# Nanobody variants against PqqA binding protein

Target sequence, PqqA binding protein: MTADAPVISGSSVVKLARGVRLHEDPVRGQTVLLAPERAMAVDDIAVAIVQALDGERNLDRIAADFAEKFDAPVEEIAEDVRTFVQELSVRRMLEIVQ

Starting nanobody (VHH) sequence: QVQLQESGGGLVQPGGSLRLSCAASGFTISDYAMSWVRQAPGEGREWVSSIRRSNGTTYYADSVKGRFTIARDNVKNTLYLLMDSLKSDDTAVYYCARHDGFFYDGSWGQGTQVTVSS

Computed backbone of the complex, before any changes:
């Protein structure tokens, strides 16, 4: 048994784990998040989040940047960001920097 | 059986308005995130708008921001796209799609054609 995934918070700083990347599937016109032994068709909000995981900004800062981009309340964007990043963490698709 | 059926498309002049509908059956629309995606002839699919479950945070592509509104009616189990100030570039087949969390789960409608012609 490995340790459970760390709890993701607004102060967390993460980046994609080695071997995890986005891939556009031109035949189906969809973007896939590729990892060892799995591929998941991600929606466009998830794509934006993955592209922002730079290992430098924490999730609260990413959410603030997105509030302007998406013209949406920062609290709701922050919840979406944390939720998605937590899902990636549970799937071992992240490297936690901080 | 999960099904999505789009309707409300048509021919409209530039500057016109349309309301698209996506009737959902086999699931409760408020339990899932939903999107509108469009595809013009000879192009890939382009995301238009999404609404998150429950509290309904809405997201829009830059190309439609301020002109389109995504909404849902939980009583009718129906997703809408209200389109104003239509431009020729909005001409496409419009599809609705269901998400499992942040992932498209393969549930798509057959699409409804919108044609904006001067």
């Amino acid at each position: 048994m490995t340790a459970d995934a760390p709890v993701i918070s607004g102060s967390s700083v993460v980046k994609l784990a080695r071997g995890v990347r986005l891939h556009e599937d031109p035949v189906r016109g969809q973007t896939v998040l590729l990892a060892p032994e799995r591929a998941m068709a991600v929606d466009d909000i998830a794509v934006a989040i993955v592209q922002a995981l730079d290992g430098e900004r924490n999730l609260d800062r990413i959410a603030a940047d997105f509030a302007e981009k998406f013209d949406a309340p920062v609290e709701e964007i922050a919840e979406d960001v944390r939720t998605f990043v937590q899902e990636l963490s549970v799937r071992r698709m992240l490297e936690i920097v901080q | 059986q999960v099904q999505l059926q789009e309707s409300g498309g048509g021919l409209v002049q530039p500057g016109g308005s349309l309301r698209l509908s996506c009737a959902a059956s086999g699931f409760t629309i408020s339990d899932y995130a939903m999107s509108w995606v469009r595809q013009a002839p000879g192009e890939g699919r382009e995301w238009v708008s999404s609404i998150r479950r429950s509290n309904g945070t809405t997201y829009y592509a830059d190309s439609v921001k301020g002109r389109f509104t995504i909404a849902r009616d939980n009583v009718k189990n129906t997703l809408y796209l209200l389109m104003d100030s239509l431009k020729s570039d909005d001409t496409a087949v419009y599809y609705c799609a269901r998400h499992d969390g942040f992932f498209y789960d393969g549930s798509w409608g057959q699409g409804t054609q919108v044609t904006v012609s001067s």

Residues are numbered sequentially along each chain, not by an antibody scheme. The site combines the target's Met40 to Asp43 stretch with neighboring helices. The binder's CDR3 loop pairs backbone to backbone with that stretch and sets Phe102 and Phe103 against target Phe84. Its CDR2 loop reaches target Asp43, Ile45, Phe70, Glu76, Ile77 and Asp80.

None of these binders has been made or tested; all structures and binding effects are predictions. Each design changes binder residues in the current lead, initially the starting nanobody.

## 1. Thr58Arg

What does a long, positive side chain do at this CDR2 position?

Prediction: Thr58Arg scores above the start and becomes the current lead. The threonine only grazes target Ala72 and the arginine has no steady partner, so the contacts do not explain the gain.

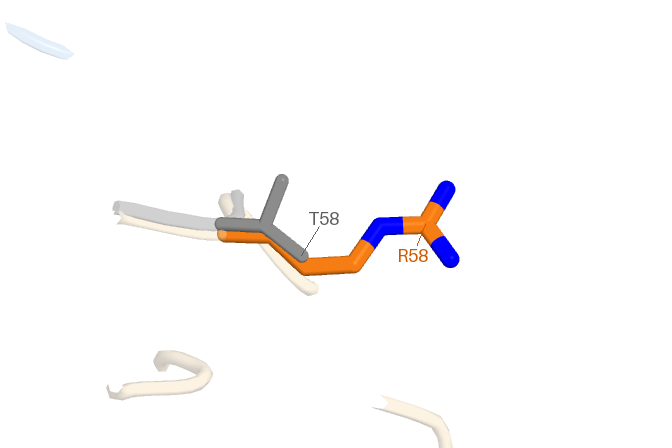
Thr58Arg, with no target residue near enough to draw; close-ups show old side chains in gray, new ones in orange and target residues in blue. Dashes in these pictures mark polar contacts in a single prediction; the text counts only contacts that most of the models share.

## 2. Arg52Glu + Phe103Glu + Tyr104Pro

How does the site respond to two glutamates and a proline?

Prediction: This design scores far below the current lead and cannot be placed reliably. In the lead, binder Arg52 forms a salt bridge with target Asp43, Phe103 rests on target Met40, Val42 and Phe84, and Tyr104 pairs with the backbone of target Ala41. Charge repulsion, a buried charge and proline's missing backbone NH are all plausible causes, but none is isolated.

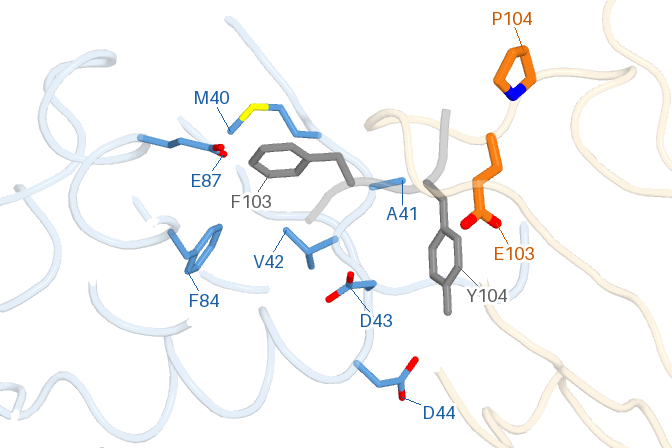
Phe103Glu + Tyr104Pro, laid onto the earlier pose, with target Met40 to Asp44 and Phe84.

## 3. Asp100Glu

Does the length of this CDR3 acid matter?

Prediction: Asp100Glu scores about level with the current lead and is not kept. The charge is the same, and neither side chain holds a lasting contact with the target.

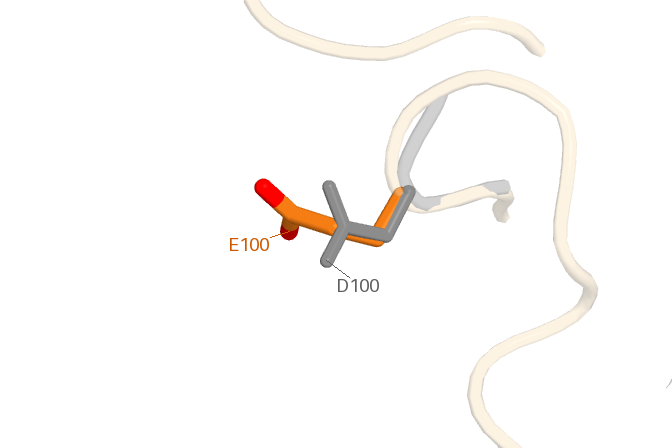
Asp100Glu, with no target residue near enough to draw.

## 4. Tyr104Leu

What happens when leucine replaces this CDR3 ring?

Prediction: By the model, Tyr104Leu is more likely to bind, and it is carried forward. The backbone hydrogen bond to target Ala41 and the packing against Val42 and Asp43 remain. Leucine gives up a hydrogen bond to target Asp44 but adds packing against Ala41, suggesting that a compact side chain fits this strand well.

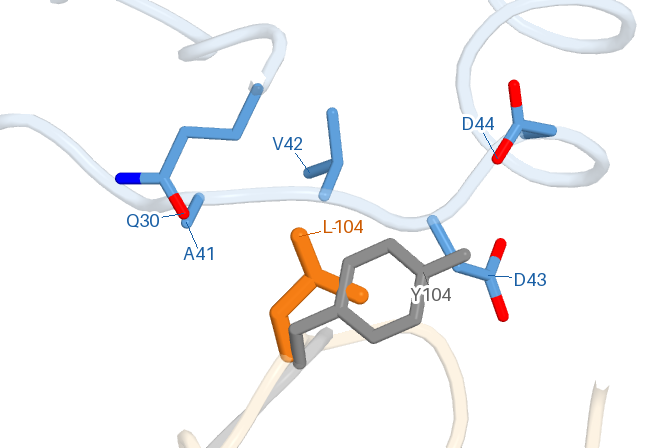
Tyr104Leu beside target Ala41, Val42, Asp43 and Asp44.

## 5. Tyr59His

How does a smaller ring fare in CDR2?

Prediction: Tyr59His falls far below the current lead, with no dependable binding pose. The tyrosine lies against target Ile45, Phe70 and Ile77 while hydrogen bonding to Asp80. Histidine is shorter and more polar, and probably cannot both cover that hydrophobic patch and reach the acid.

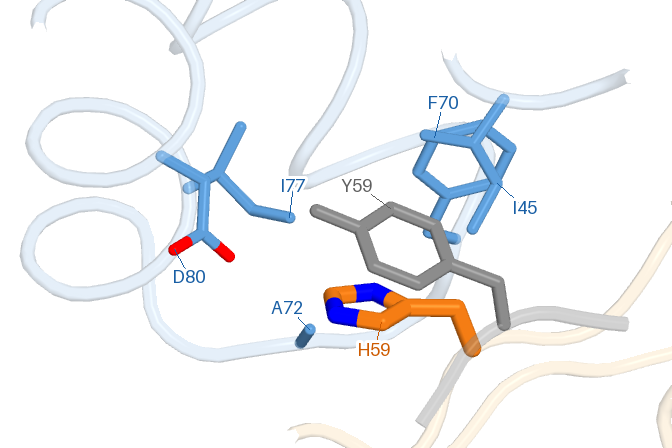
Tyr59His among target Ile45, Phe70, Ile77 and Asp80.

## 6. Gly56Lys + Tyr59Val + Phe102Trp

What follows from resizing side chains in both loops?

Prediction: The model finds this design far less likely to bind, and its placement is uncertain. In the lead, Gly56 only brushes target Glu76, whereas Phe102 nestles among target Ala46, Asp80, Thr83 and Phe84. Tryptophan may crowd that space, and valine lacks the ring and hydroxyl of binder Tyr59, but the effects cannot be separated.

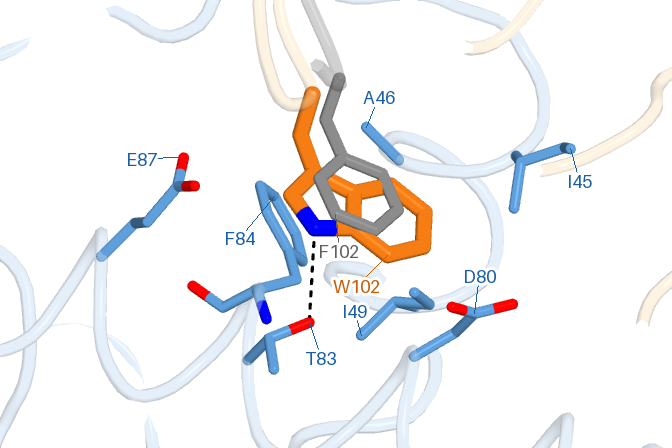
Phe102Trp with target Ala46, Asp80, Thr83 and Phe84.

## 7. Phe102Tyr

What does an added hydroxyl do here?

Prediction: Phe102Tyr scores below the current lead. The ring still meets target Thr83 and Phe84, and a backbone hydrogen bond to Glu87 appears, but contact with Ala46 and Asp80 and the backbone pairing with Asp43 are lost. Binder His99 also leaves target Asp43, which binder Trp47 and Ser50 now touch, and binder Arg45 pairs with target Gly29. The whole nanobody appears to shift, perhaps to accommodate the hydroxyl.

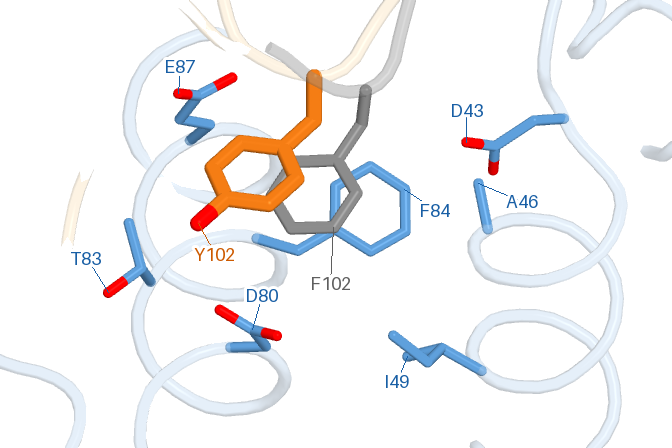
Phe102Tyr with target Asp43, Ala46, Thr83, Phe84 and Glu87.

## 8. Ser54Gly

What is the effect of removing a small CDR2 side chain?

Prediction: Ser54Gly scores above the current lead and joins Thr58Arg and Tyr104Leu. Neither residue touches the target consistently, so the contacts offer no explanation. Glycine may let the loop turn more easily.

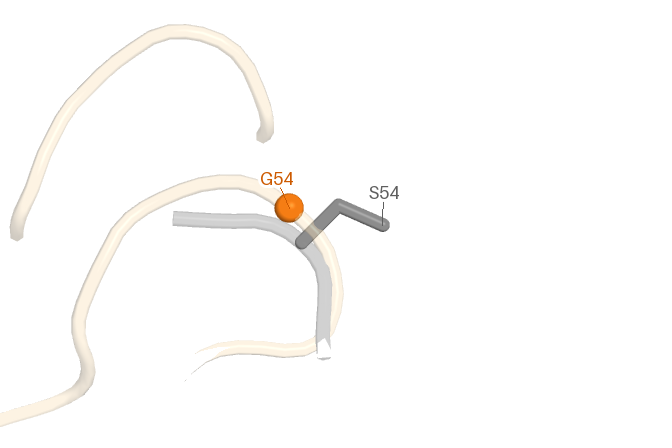
Ser54Gly, with no target residue near enough to draw.

## 9. Tyr59His

How does this histidine fare with Gly54 in the same loop?

Prediction: Tyr59His is again far less likely to bind, by the model, and no convincing pose emerges. The tyrosine's contacts with target Ile45, Phe70, Ile77 and Asp80 seem to matter in both backgrounds.

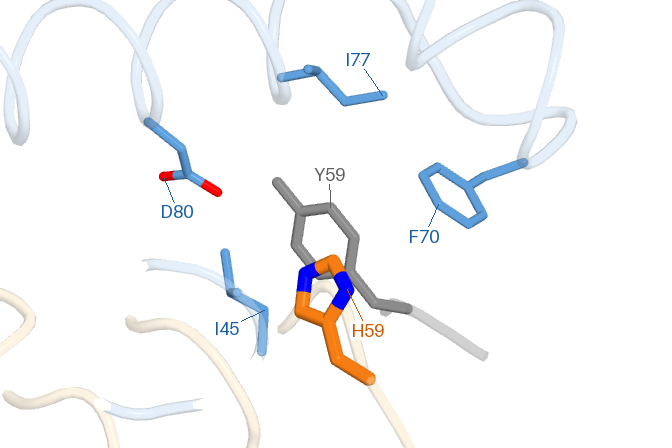
Tyr59His beside target Ile45, Phe70, Ile77 and Asp80.

## 10. Phe103His

What does a polar ring do at this CDR3 position?

Prediction: Phe103His scores far below the current lead and yields no trustworthy complex. The phenylalanine sits against target Met40, Val42, Phe84 and Arg91. Histidine probably covers this largely nonpolar surface less well and costs more to remove from water.

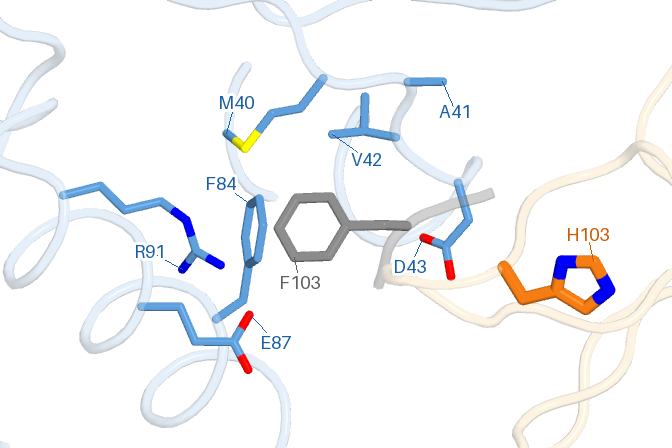
Phe103His, laid onto the earlier pose, with target Met40, Val42, Phe84 and Arg91.

## 11. Gly101Pro + Phe103Trp + Leu104Tyr

How does a stiffer, bulkier CDR3 perform?

Prediction: The combination scores far below the current lead. The contacts hardly account for so large a drop: position 101 still skims target Asp43, tryptophan keeps the phenylalanine's partners, and tyrosine loses only the packing against target Ala41. Proline may strain the loop, and Leu104Tyr undoes the favorable change of design 4.

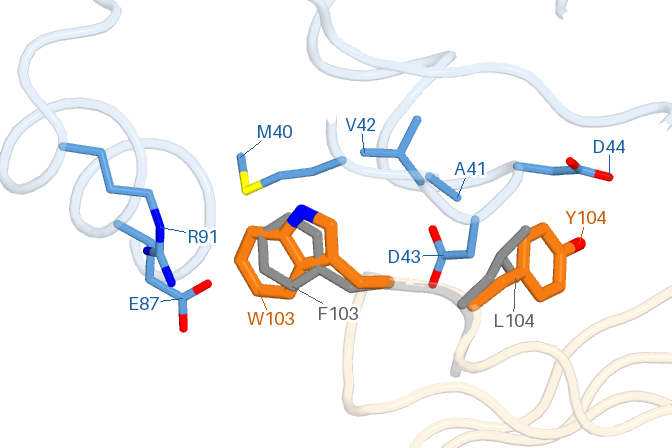
Phe103Trp + Leu104Tyr with target Met40 to Asp44, Glu87 and Arg91.

## 12. Phe102Lys

What happens with a positive charge near the target's acids?

Prediction: Phe102Lys leaves the nanobody far less likely to bind, by the model, and without a clear pose. Although target Asp43 and Asp80 are close, a flexible, charged chain is probably a poor substitute for a flat ring against target Ala46 and Phe84.

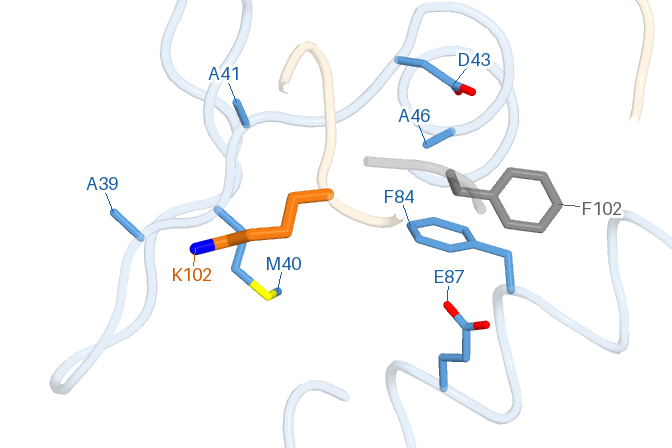
Phe102Lys, laid onto the earlier pose, with target Asp43, Ala46, Phe84 and Glu87.

## 13. Phe103Trp

What does this tryptophan do on its own?

Prediction: Phe103Trp roughly ties with the current lead and is not kept. It retains the old contacts, reaches target Leu33 and Leu88, and hydrogen bonds to Glu87. The position has room, but extra contacts need not bring a gain. The drop in design 11 therefore probably comes from the other changes or from their combination.

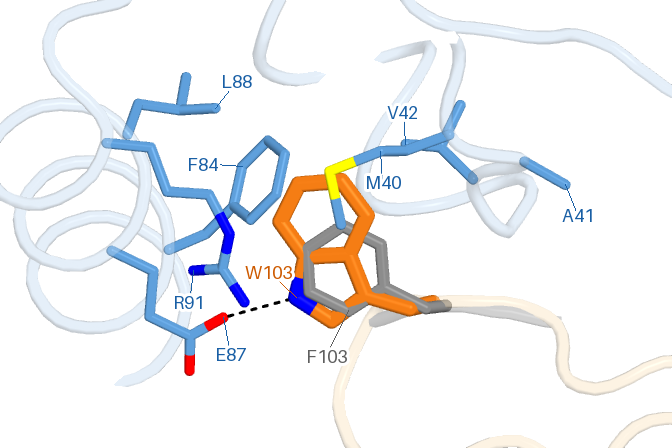
Phe103Trp among target Met40, Val42, Phe84, Glu87, Leu88 and Arg91.

## 14. Phe102Gln

How does a neutral amide compare with the ring?

Prediction: Phe102Gln lands far below the current lead. It keeps the backbone pairing with target Asp43 and touches Ala46 and Phe84, but loses Asp80 and Thr83. Binder Arg52 also moves its salt bridge from target Asp43 to Asp80. Glutamine seems to fill the pocket incompletely.

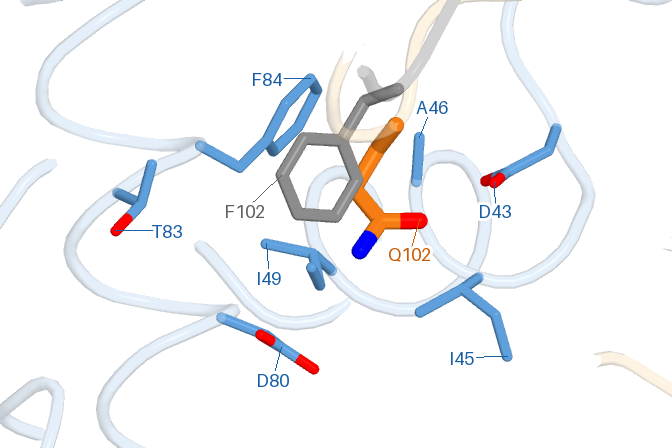
Phe102Gln with target Asp43, Ala46, Asp80, Thr83 and Phe84.

## 15. Thr57Pro + Phe102Tyr + Leu104Val

What comes of pairing a CDR2 proline with two CDR3 changes?

Prediction: This design scores below the current lead. Proline loses the threonine's hydrogen bonds to target Glu76 and Asp80. Tyrosine hydrogen bonds to target Asp80 but leaves Ala46, while valine no longer reaches target Asp43, which also loses its hydrogen bond from binder His99. Any of these could contribute, and Phe102Tyr is unfavorable by itself in design 7.

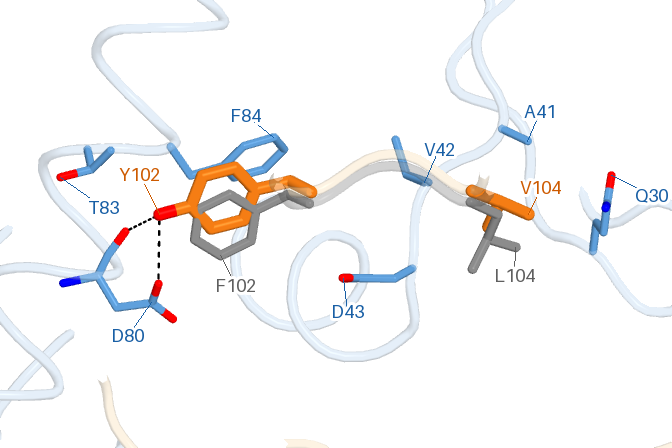
Phe102Tyr + Leu104Val with target Ala41 to Asp43, Asp80, Thr83 and Phe84.

## 16. Ser50Ile + Phe103Tyr + Leu104Asn

What if CDR2 becomes more hydrophobic and CDR3 more polar?

Prediction: The design is more likely to bind, by the model, and becomes the current lead. Isoleucine rests against target Ile45, which serine scarcely reaches. Tyrosine keeps a ring on target Met40, Val42 and Phe84 and adds hydrogen bonds to Glu87 and Arg91. Asparagine preserves the backbone pairing with target Ala41 and trades leucine's packing for a hydrogen bond to the backbone of Val42. Each looks plausible, but the gain belongs to the set.

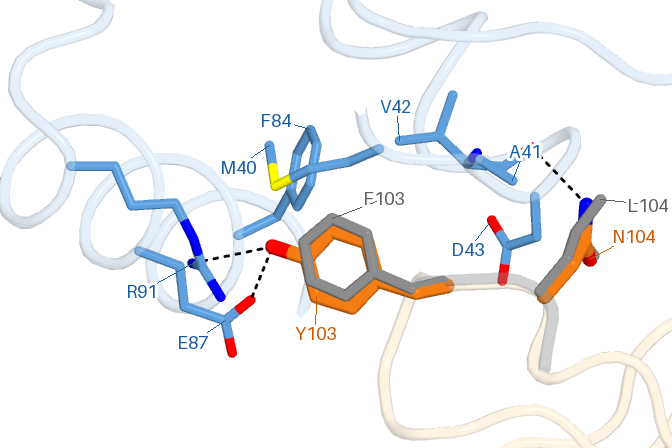
Phe103Tyr + Leu104Asn with target Met40 to Asp43, Phe84, Glu87 and Arg91.

## The best design and what the target favors

Design 16 is the best overall and scores far above the start, from which it differs by Ser50Ile + Ser54Gly + Thr58Arg + Phe103Tyr + Tyr104Asn.

Its sequence: QVQLQESGGGLVQPGGSLRLSCAASGFTISDYAMSWVRQAPGEGREWVSIIRRGNGTRYYADSVKGRFTIARDNVKNTLYLLMDSLKSDDTAVYYCARHDGFYNDGSWGQGTQVTVSS

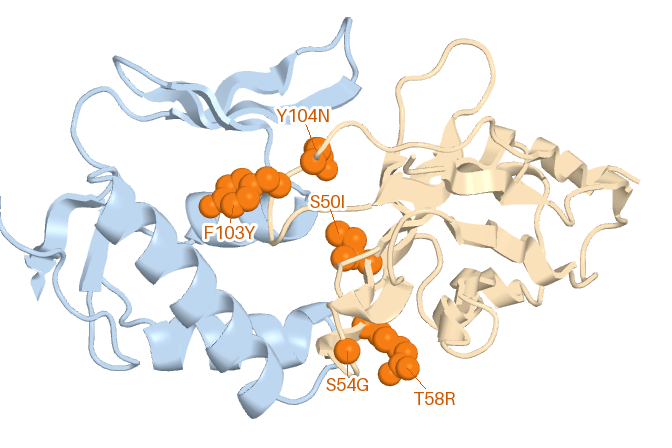
The final complex, with the target in pale blue, the binder in pale orange and side chains that differ from the start as orange spheres.

The predictions favor an interface carried by aromatic residues at binder positions 59, 102 and 103. Tyr59 covers the patch around target Ile45 and reaches Asp80. Position 102 prefers phenylalanine to every alternative tried. Position 103 takes a large ring: phenylalanine, tryptophan or, in the best combination, tyrosine. Position 104 allows more varied side chains, with its backbone paired to target Ala41 in every lead.

Around this core, the favored design has Arg52, Thr57 and His99 facing the target's acids, and Trp47 and Ile50 against target Ile45. Binder Gly54 and Arg58 help without steady contacts. The predictions argue against histidine at 59 or 103 and against polar or charged replacements at 102. Prolines in these loops and new acids at the interface also look unwise, though they appear only alongside other changes.